User: How can a small protein grip a site where greasy helix faces lie among charged side chains, so that covering one risks burying the other? The target is an acetoin utilization AcuB family protein, or possibly one domain of it.

Target: MQIEEVMKRKVITVSPSTTIREARRLCQKHRIRHLPVVEGETLVGIISDRDLRDALPSVIHKEVEADDIYQHPVSSVMKKDVITIHPLDFIEEAALTLYTAKIGCLPVVSQGKLVGIVTESDILHSLVELMGVDRPSSYLKIEVDDTTGRLADVAQIIKECHVNISNVYVYPSKKKGKKNLSFRVETIDPRPIIERIEQHGFRVIWPEKLDVKHNAQEKTQQRMKAKEQNNDGSANL

Starting minibinder, 74 residues: SRRRRYEFSFRDEDGDSLELEVEVDEDDSEAEQLSQILLFLALAYFQVDNPDLREFVRRAMRNIVEQIRELEAQ

Co-folded model of the target and the binder:
């Protein structure tokens, strides 16, 4: 999926001489967090709602001095080294760039001209949809003998259950003489399929049977929320 | 700024494992922190070739999406 398929083509922009006051007003009015700064169609900078806020002194002490700063041009506080993306780039490249640079949007530039914008939210929505993360499906893993025709045998059983198969993987087992068949089936409840596969003498090993313990997703979620660590710098992936 | 670290661990019965660690800015809103975690998991999904471990990442992603939707419903 390419950036031109998901980008917003009508981009709200400002000029370098636009005041901080007007830039903040545009962010509020349009409920946006980033403004590309352009001269004509040429991108020359970017400024965020956070950058605009951080440019202001505390209003507790001197409101008159805050008014003076509001009239400064965005060019005085904008980021000039703007990370951009091309309309023909892939959304995976955008995701990597947004993550590694710790930024919330990417102006889309072609032949020196600003042609669109993508946000982190836009990229996440596209990735979730592309991966089918929220579509109803189930993952099955079946151990079979490493002999001819086992994939066709199991796929025929699933066909007889009238359930669509969206993905299939065939890969070696660590057990001698065995291979694994992995299916993604388009049903929330795979139990009728599992029962029929087992009735034909195949061993279903997906997922680990959790008959005595809580769901693995629940354990993962608990670990995610329970561990905190202060001030460490960069994370590695 | 202060960082909060999240860990995801999965191990299949063959001994293959996936351990993921992501840091988020504690000063960001909860929704922003969850969005960063989701972006990280999506990138990890593209790099994992093992189907079992990829399924773990996919389930973690679904959990994060559900949490974001819950926050939006408040």
């Amino acid at each position: 999926m390419q950036i031109e398929e998901v980008m917003k083509r009508k981009v709200i922009t400002v000029s370098p001489s636009t005041t901080i006051r007007e830039a903040r007003r545009l962010c509020q009015k349009h409920r946006i967090r980033h403004l590309p700064v352009v001269e004509g169609e040429t991108l020359v900078g970017i400024i965020s709602d956070r950058d605009l806020r951080d440019a202001l002194p505390s209003v507790i002490h001197k409101e008159v001095e805050a008014d003076d700063i509001y009239q400064h041009p965005v060019s005085s506080v904008m980021k000039k080294d703007v990370i951009t993306i091309h309309p023909l780039d892939f959304i995976e490249e955008a995701a990597l760039t947004l993550y590694t640079a710790k930024i919330g949007c990417l102006p889309v530039v072609s032949q020196g001209k600003l042609v669109g914008i993508v946000t982190e939210s836009d990229i996440l929505h596209s990735l979730v949809e592309l991966m089918g993360v929220d579509r109803p499906s189930s993952y099955l893993k079946i151990e079979v003998d490493d002999t001819t025709g086992r994939l066709a045998d199991v796929a025929q059983i699933i066909k007889e259950c009238h359930v669509n198969i969206s993905n299939v993987y065939v890969y070696p087992s660590k057990k001698k003489g065995k291979k694994n068949l992995s299916f993604r089936v388009e049903t929330i409840d795979p139990r009728p399929i599992i029962e029929r596969i087992e009735q034909h003498g195949f061993r279903v090993i997906w997922p680990e049977k959790l008959d005595v313990k809580h769901n693995a997703q629940e354990k993962t979620q608990q670990r995610m929320k329970a561990k905190e660590q202060n001030n460490d710098g960069s994370a590695n992936l | 700024s202060r960082r909060r670290r999240y860990e995801f661990s999965f191990r299949d019965e063959d001994g293959d494992s996936l351990e993921l660690e992501v840091e988020v800015d504690e000063d960001d809103s909860e929704a922003e922190q969850l969005s960063q975690i989701l972006l990280f998991l999506a990138l990890a999904y593209f790099q994992v070739d093992n189907p079992d471990l990829r399924e773990f990442v996919r389930r973690a992603m679904r959990n994060i999406v559900e949490q974001i939707r819950e926050l939006e419903a408040q």

Model: It has to match both shape and charge, here using two helices and neighboring strands and loops. All structures and binding effects we discuss are computed, not measured. Edited residues are the binder's, and the partners they touch are the target's. The baseline is the best design so far.

User: In the starting binder, Glu7 forms a salt bridge with Lys227, while Ser35, Arg59 and Gln67 only graze the target. Would E7R/S35D/R59K/Q67E bind any differently?

Model: Yes, more weakly, by prediction. Arg7 loses the bridge, and Asp35 sits near the target's Glu120. Repulsion between those acids is a plausible cost, though no edit is isolated.

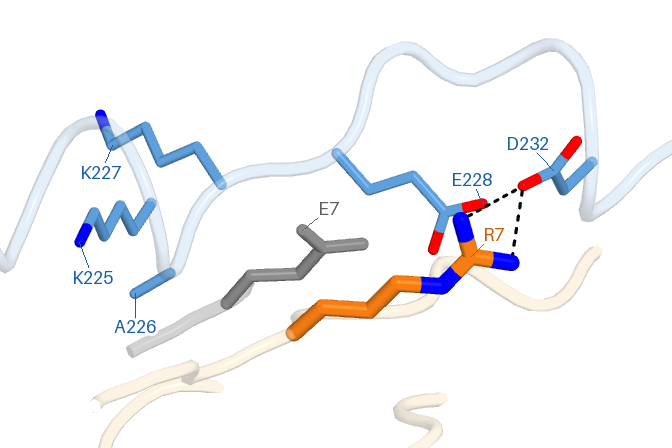
E7R near target Lys227 and Glu228, with the old side chain gray, the new one orange and target residues blue. Only one of the repeated predictions is pictured each time, with dashes for its possible hydrogen bonds; the text goes by what most predictions agree on, which may be fewer bonds.

User: Is R11N/F46Y something I'd regret ordering? Arg11 has no steady partner, and Phe46 in the first helix rests on Glu92, Leu127 and Met131.

Model: Probably; predicted binding gets worse. Tyr46 keeps those neighbors and adds a hydrogen bond to Glu92, while Asn11 remains unengaged. The hydroxyl may not repay the cost of shedding water in a partly greasy spot.

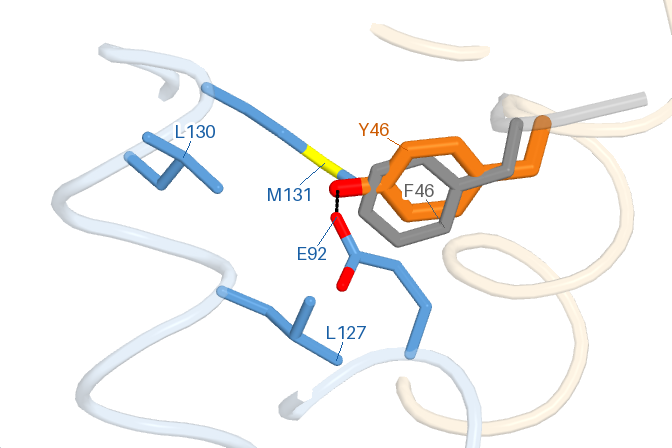
F46Y beside target Glu92, Leu127 and Met131.

User: E7W/E13M replaces the Lys227 partner and a loop glutamate that brushes Ile205 and Glu208. Gain, loss or neutral?

Model: Neutral in the predictions, so the baseline stays. Both new side chains merely skim the target, which suggests the Lys227 bridge is dispensable.

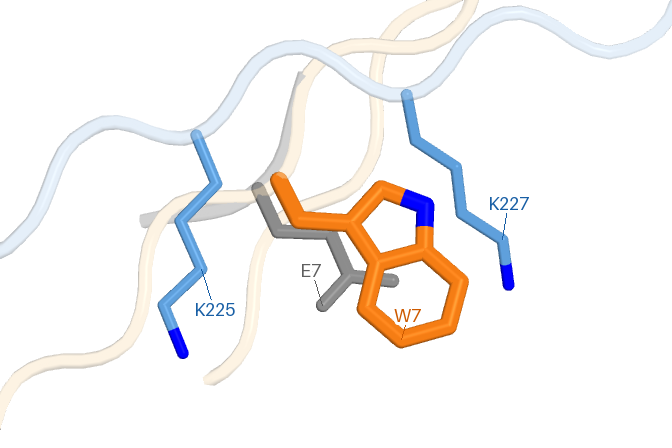
E7W near target Lys225 and Lys227.

User: Arg4 pairs with Glu228, Phe40 lies against Tyr99, and Glu23 and Arg59 graze Lys102 and Trp206, respectively. Which binds more tightly, R4L/E23D/F40L/R59I or the baseline?

Model: The baseline is predicted to. Leu4 gives up the salt bridge, Leu40 still meets Tyr99, and Ile59 reaches Thr220. The lost charge pair may matter, but the edits can't be separated.

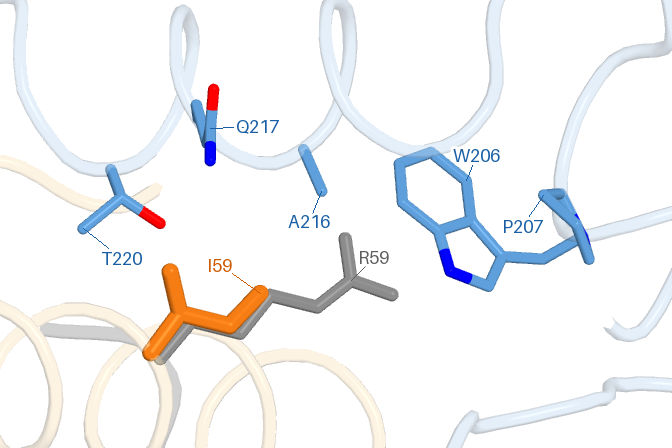
R59I near target Trp206 and Thr220.

User: How would F46K/E55R change the interaction? Phe46 covers Leu127 and Met131, and Glu55 in the second helix touches Tyr139 and pairs with Arg184.

Model: It is expected to weaken it greatly, and no reliable pose emerges. Likely liabilities are a charge against greasy side chains and an arginine facing Arg184.

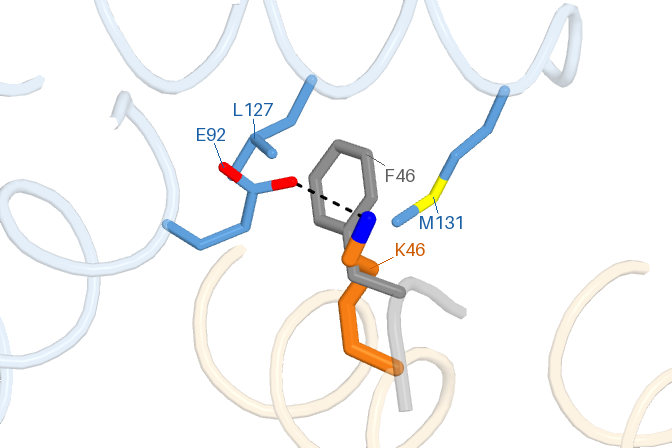
F46K with target Glu92, Leu127 and Met131.

User: Leu39 nestles among Ala95, Leu98, Tyr99, Glu120 and Leu124. Arg69 pairs with Asp134, and Gly15 and Arg59 make glancing contacts. Would G15S/L39F/R59Y/R69Q bind differently?

Model: Yes, the model has it binding more weakly. Phe39 additionally reaches Ile123, but the Asp134 bridge goes, as does one from binder Asp16 to Lys174. Those losses, or the ring's shape, could outweigh the extra packing.

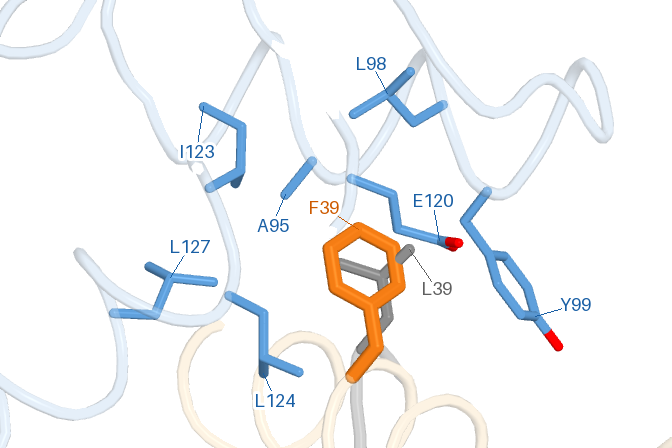
L39F among target Ala95, Leu98, Tyr99, Ile123 and Leu124.

User: Would I regret E32D/F56I? Glu32 pairs with Arg33, and Phe56 has no lasting target contact.

Model: Probably, since computed binding drops. Asp32 keeps the bridge, and Ile56 meets Trp206, Thr220 and Gln222, so the contacts don't explain it.

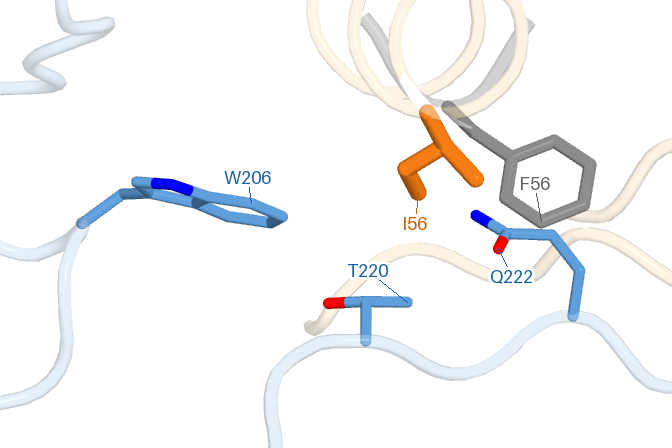
F56I with target Trp206, Thr220 and Gln222.

User: Label L39I/F40Q/R62M/R69E as gain, loss or neutral. Leu39 and Phe40 share Tyr99, Arg62 lies on Val133, and Arg69 pairs with Asp134.

Model: A large predicted loss, with no trustworthy placement of the binder. Isoleucine branches near the backbone and may fit leucine's pocket poorly, while Glu69 could repel Asp134.

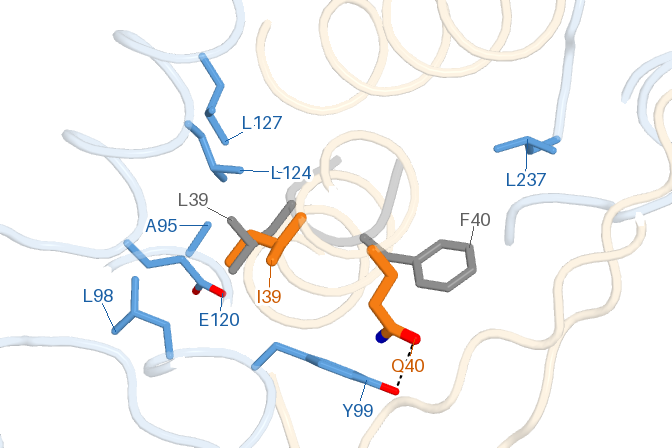
L39I/F40Q near target Ala95, Leu98, Tyr99 and Leu124.

User: Tyr6 rests on Met224, Val22 grazes Tyr99, Ser35 grazes Glu120 and Leu124, and Gln36 hydrogen-bonds to Glu120. Does Y6E/V22I/S35K/Q36R or the baseline hold tighter?

Model: The variant, by prediction, and it becomes the baseline. The pose shifts and Glu6 lets go of Met224, but Ile22 settles on Tyr99. Lys35 hydrogen-bonds to Ser121 and lies along Leu124. Arg36 pairs with Glu120 and bonds to the backbone of Leu98 and Tyr99. Long, positive side chains probably suit this acidic rim of a greasy patch.

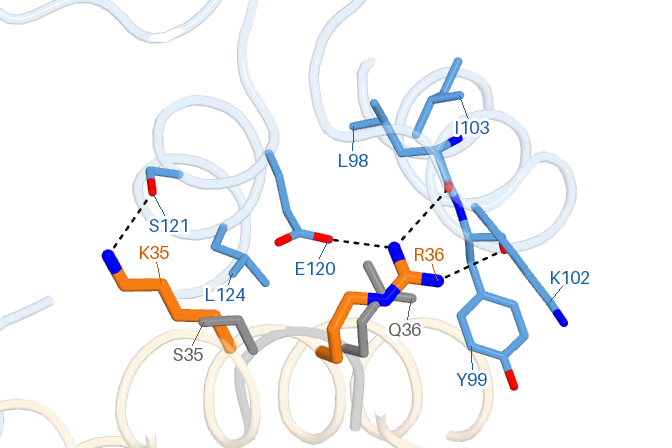
Q36R/S35K around target Leu98, Tyr99, Glu120, Ser121 and Leu124.

User: How would R58F/V65L affect things? Arg58 bonds to the Gly132 backbone and lies against Val133 and the like-charged Arg184. Val65 touches Val128.

Model: It should strengthen the modelled interaction, and both edits carry forward. In an adjusted pose, Phe58 covers Gly132, Val133 and Arg184, while Leu65 spans Val128 and Asp134. Better packing and relief of repulsion at 58 are likely reasons, although binder Arg62, now bonded to Ser137, comes near Arg184.

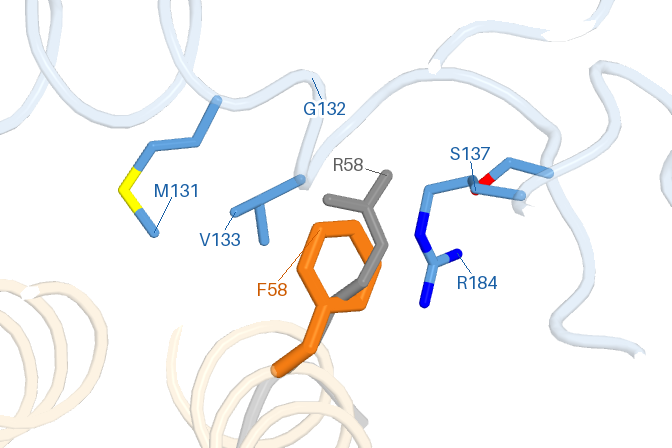
R58F beside target Gly132, Val133 and Arg184.

User: Glu32 pairs with Arg33, and Arg54 hydrogen-bonds to Tyr169. Would E32D/R54Q bind any differently?

Model: No, essentially the same in the predictions, so the baseline stands. The pose moves, but both interactions survive with the shorter side chains. This hints that F56I was the costlier partner when E32D appeared before.

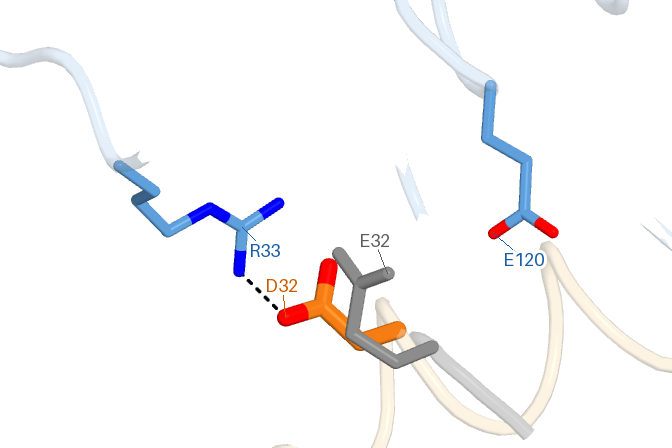
E32D near target Arg33 and Glu120.

User: Is I22R/E32V an order I'd regret? Ile22 sits on Tyr99, and Glu32 has its Arg33 bridge.

Model: Probably; binding is predicted to worsen. In a shifted pose, Arg22 hardly reaches Tyr99 and Val32 has no stable partner. Either lost contact could be responsible.

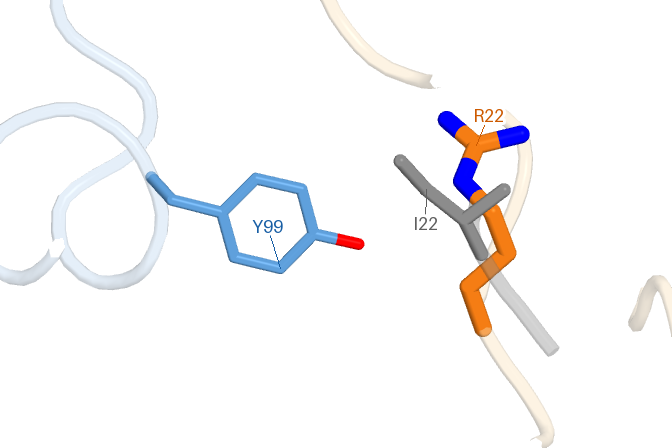
I22R beside target Tyr99.

User: Phe40 leans on Tyr99, and Phe46 on Leu127 and Met131. Is F40G/F46M a gain, a loss or neutral?

Model: A predicted gain, and the new baseline. Gly40 nearly vacates Tyr99, and Met46 lies on Glu92 and Met131. As the pose shifts, binder Arg36 bonds to the Ile103 backbone, while Arg69 loses its Asp134 bridge. Shedding rigid bulk may let the helix seat better, though neither edit is tested alone.

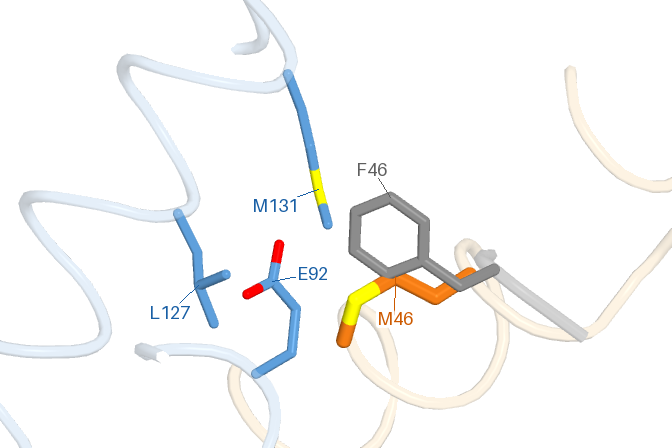
F46M with target Glu92, Leu127 and Met131.

User: Arg4 now has no steady partner, Asp27 skims Arg50 and Arg53, Gly40 skims Tyr99, and Glu55 pairs with Arg184. Which binds tighter, R4V/D27P/G40L/E55K or the baseline?

Model: The baseline, by a wide predicted margin; the variant finds no convincing pose. Lys55 would face Arg184, echoing the design with Arg55, though restored bulk at 40 or the proline could contribute.

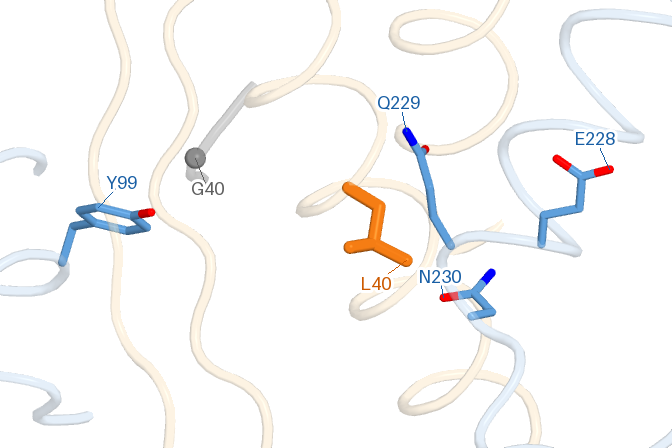
G40L near target Tyr99, with the variant laid onto the earlier design's pose.

User: How would D27E/R36D change the interaction? Asp27 is peripheral, while Arg36 pairs with Glu120, lies on Tyr99 and Lys102, and bonds to the Leu98 and Ile103 backbone.

Model: It would weaken it sharply, by prediction, leaving the pose uncertain. D27E is conservative, so R36D is the likelier cause: aspartate can't donate those hydrogen bonds and would confront Glu120.

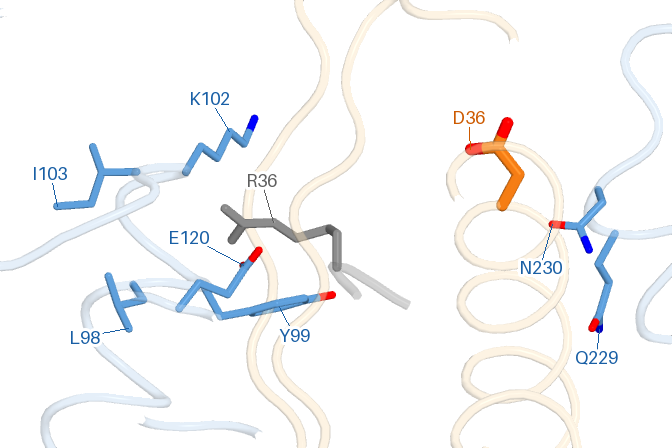
R36D near target Leu98, Tyr99, Ile103 and Glu120, with the variant laid onto the earlier design's pose.

User: Glu6 grazes Ala226 and Glu21 grazes Tyr99. Leu43 covers Ala95, Leu96 and Tyr99, and Met46 touches Glu92 and Met131. Would E6Q/E21K/L43A/M46F bind differently?

Model: Yes, far more weakly in the model. The binder moves, no edited residue holds a steady contact, and its Lys35 and Arg36 lose Ser121 and Tyr99, respectively. Since earlier baselines tolerate Phe46, I suspect the loss of Leu43's packing.

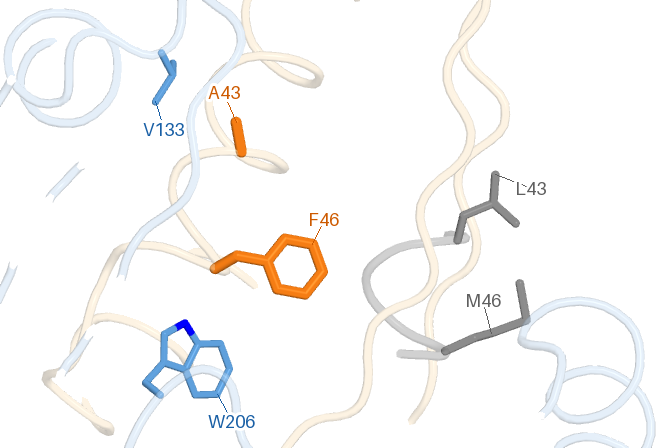
L43A/M46F with target Val133 and Trp206, the old binder laid onto the new pose.

User: Would I regret K35T/L39M/P51E/E55H? Lys35 bonds to Ser121, Leu39 fills its pocket by Leu98, Pro51 lies on Tyr169 and Tyr171, and Glu55 pairs with Arg184.

Model: Probably, as predicted binding declines. The pose shifts, Thr35 lacks the Ser121 bond, Met39 trades Leu98 for Ile123, and Glu51 stays on the tyrosines. His55 offers Arg184 a hydrogen bond in place of a salt bridge. Several modest costs may add up.

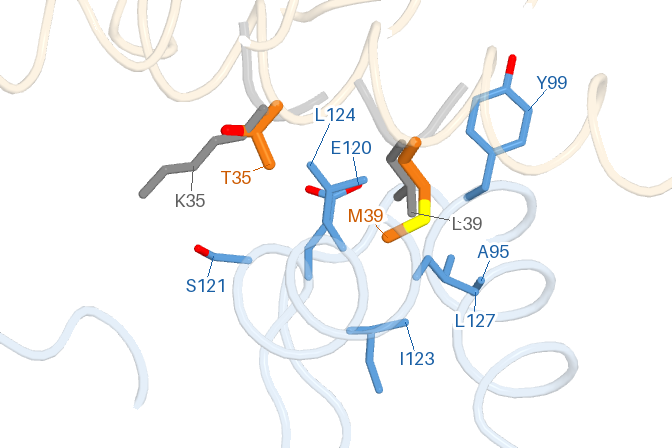
L39M/K35T around target Ala95, Tyr99, Glu120, Ser121 and Leu124.

User: Glu21 brushes Tyr99, and Tyr45 rests on Met131. Gain, loss or neutral for E21D/Y45E?

Model: Neutral, as computed, so the baseline holds. Glu45 still touches Met131, suggesting the ring is optional. With a shift in pose, binder Met46 leaves Met131 and Arg69 regains Asp134.

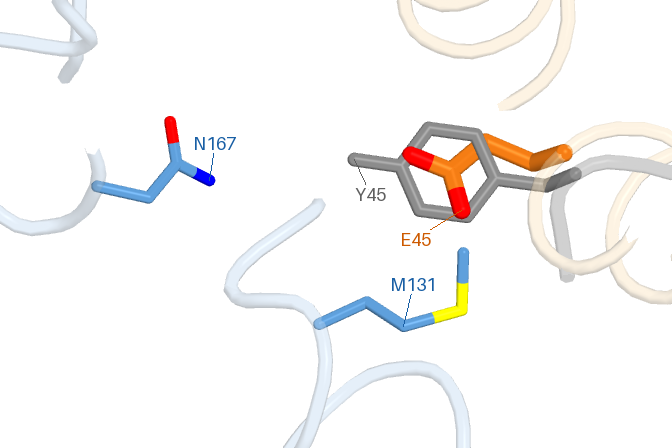
Y45E near target Met131 and Asn167.

User: Which design is best overall?

Model: The one combining Y6E/V22I/S35K/Q36R, R58F/V65L and F40G/F46M. It is predicted to bind far better than the start, with a confidently modelled interface.

Its sequence: SRRRREEFSFRDEDGDSLELEIEVDEDDSEAEQLKRILLGLALAYMQVDNPDLREFVFRAMRNILEQIRELEAQ

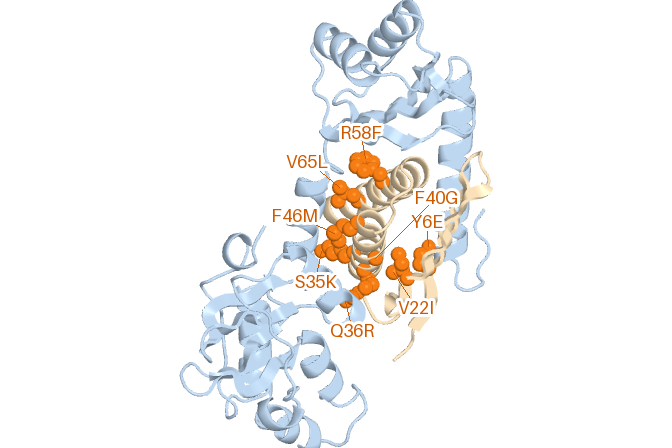
The whole final complex, with the target pale blue, the binder pale orange and side chains that differ from the start as orange spheres.

User: So what does this target want from a binder?

Model: Edits come in groups, so each preference is an inference. In the binder's first helix, the predictions favor Leu39 and Leu43 on the target's patch around Ala95 and Tyr99, with Ile22 assisting from a strand. They favor Lys35 and Arg36 near the target's Ser121 and Glu120, and glycine at 40 together with methionine at 46.

In the second helix, they favor Glu55 opposite the target's Arg184, Phe58 over Val133 and Leu65 on Val128. Binder positions 7, 45 and 54 look tolerant.

They argue against acids at 35 or 36, positive charge at 55, polar groups at 46, reshaping Leu39 and shrinking Leu43. Extra contacts alone don't reliably improve predicted binding.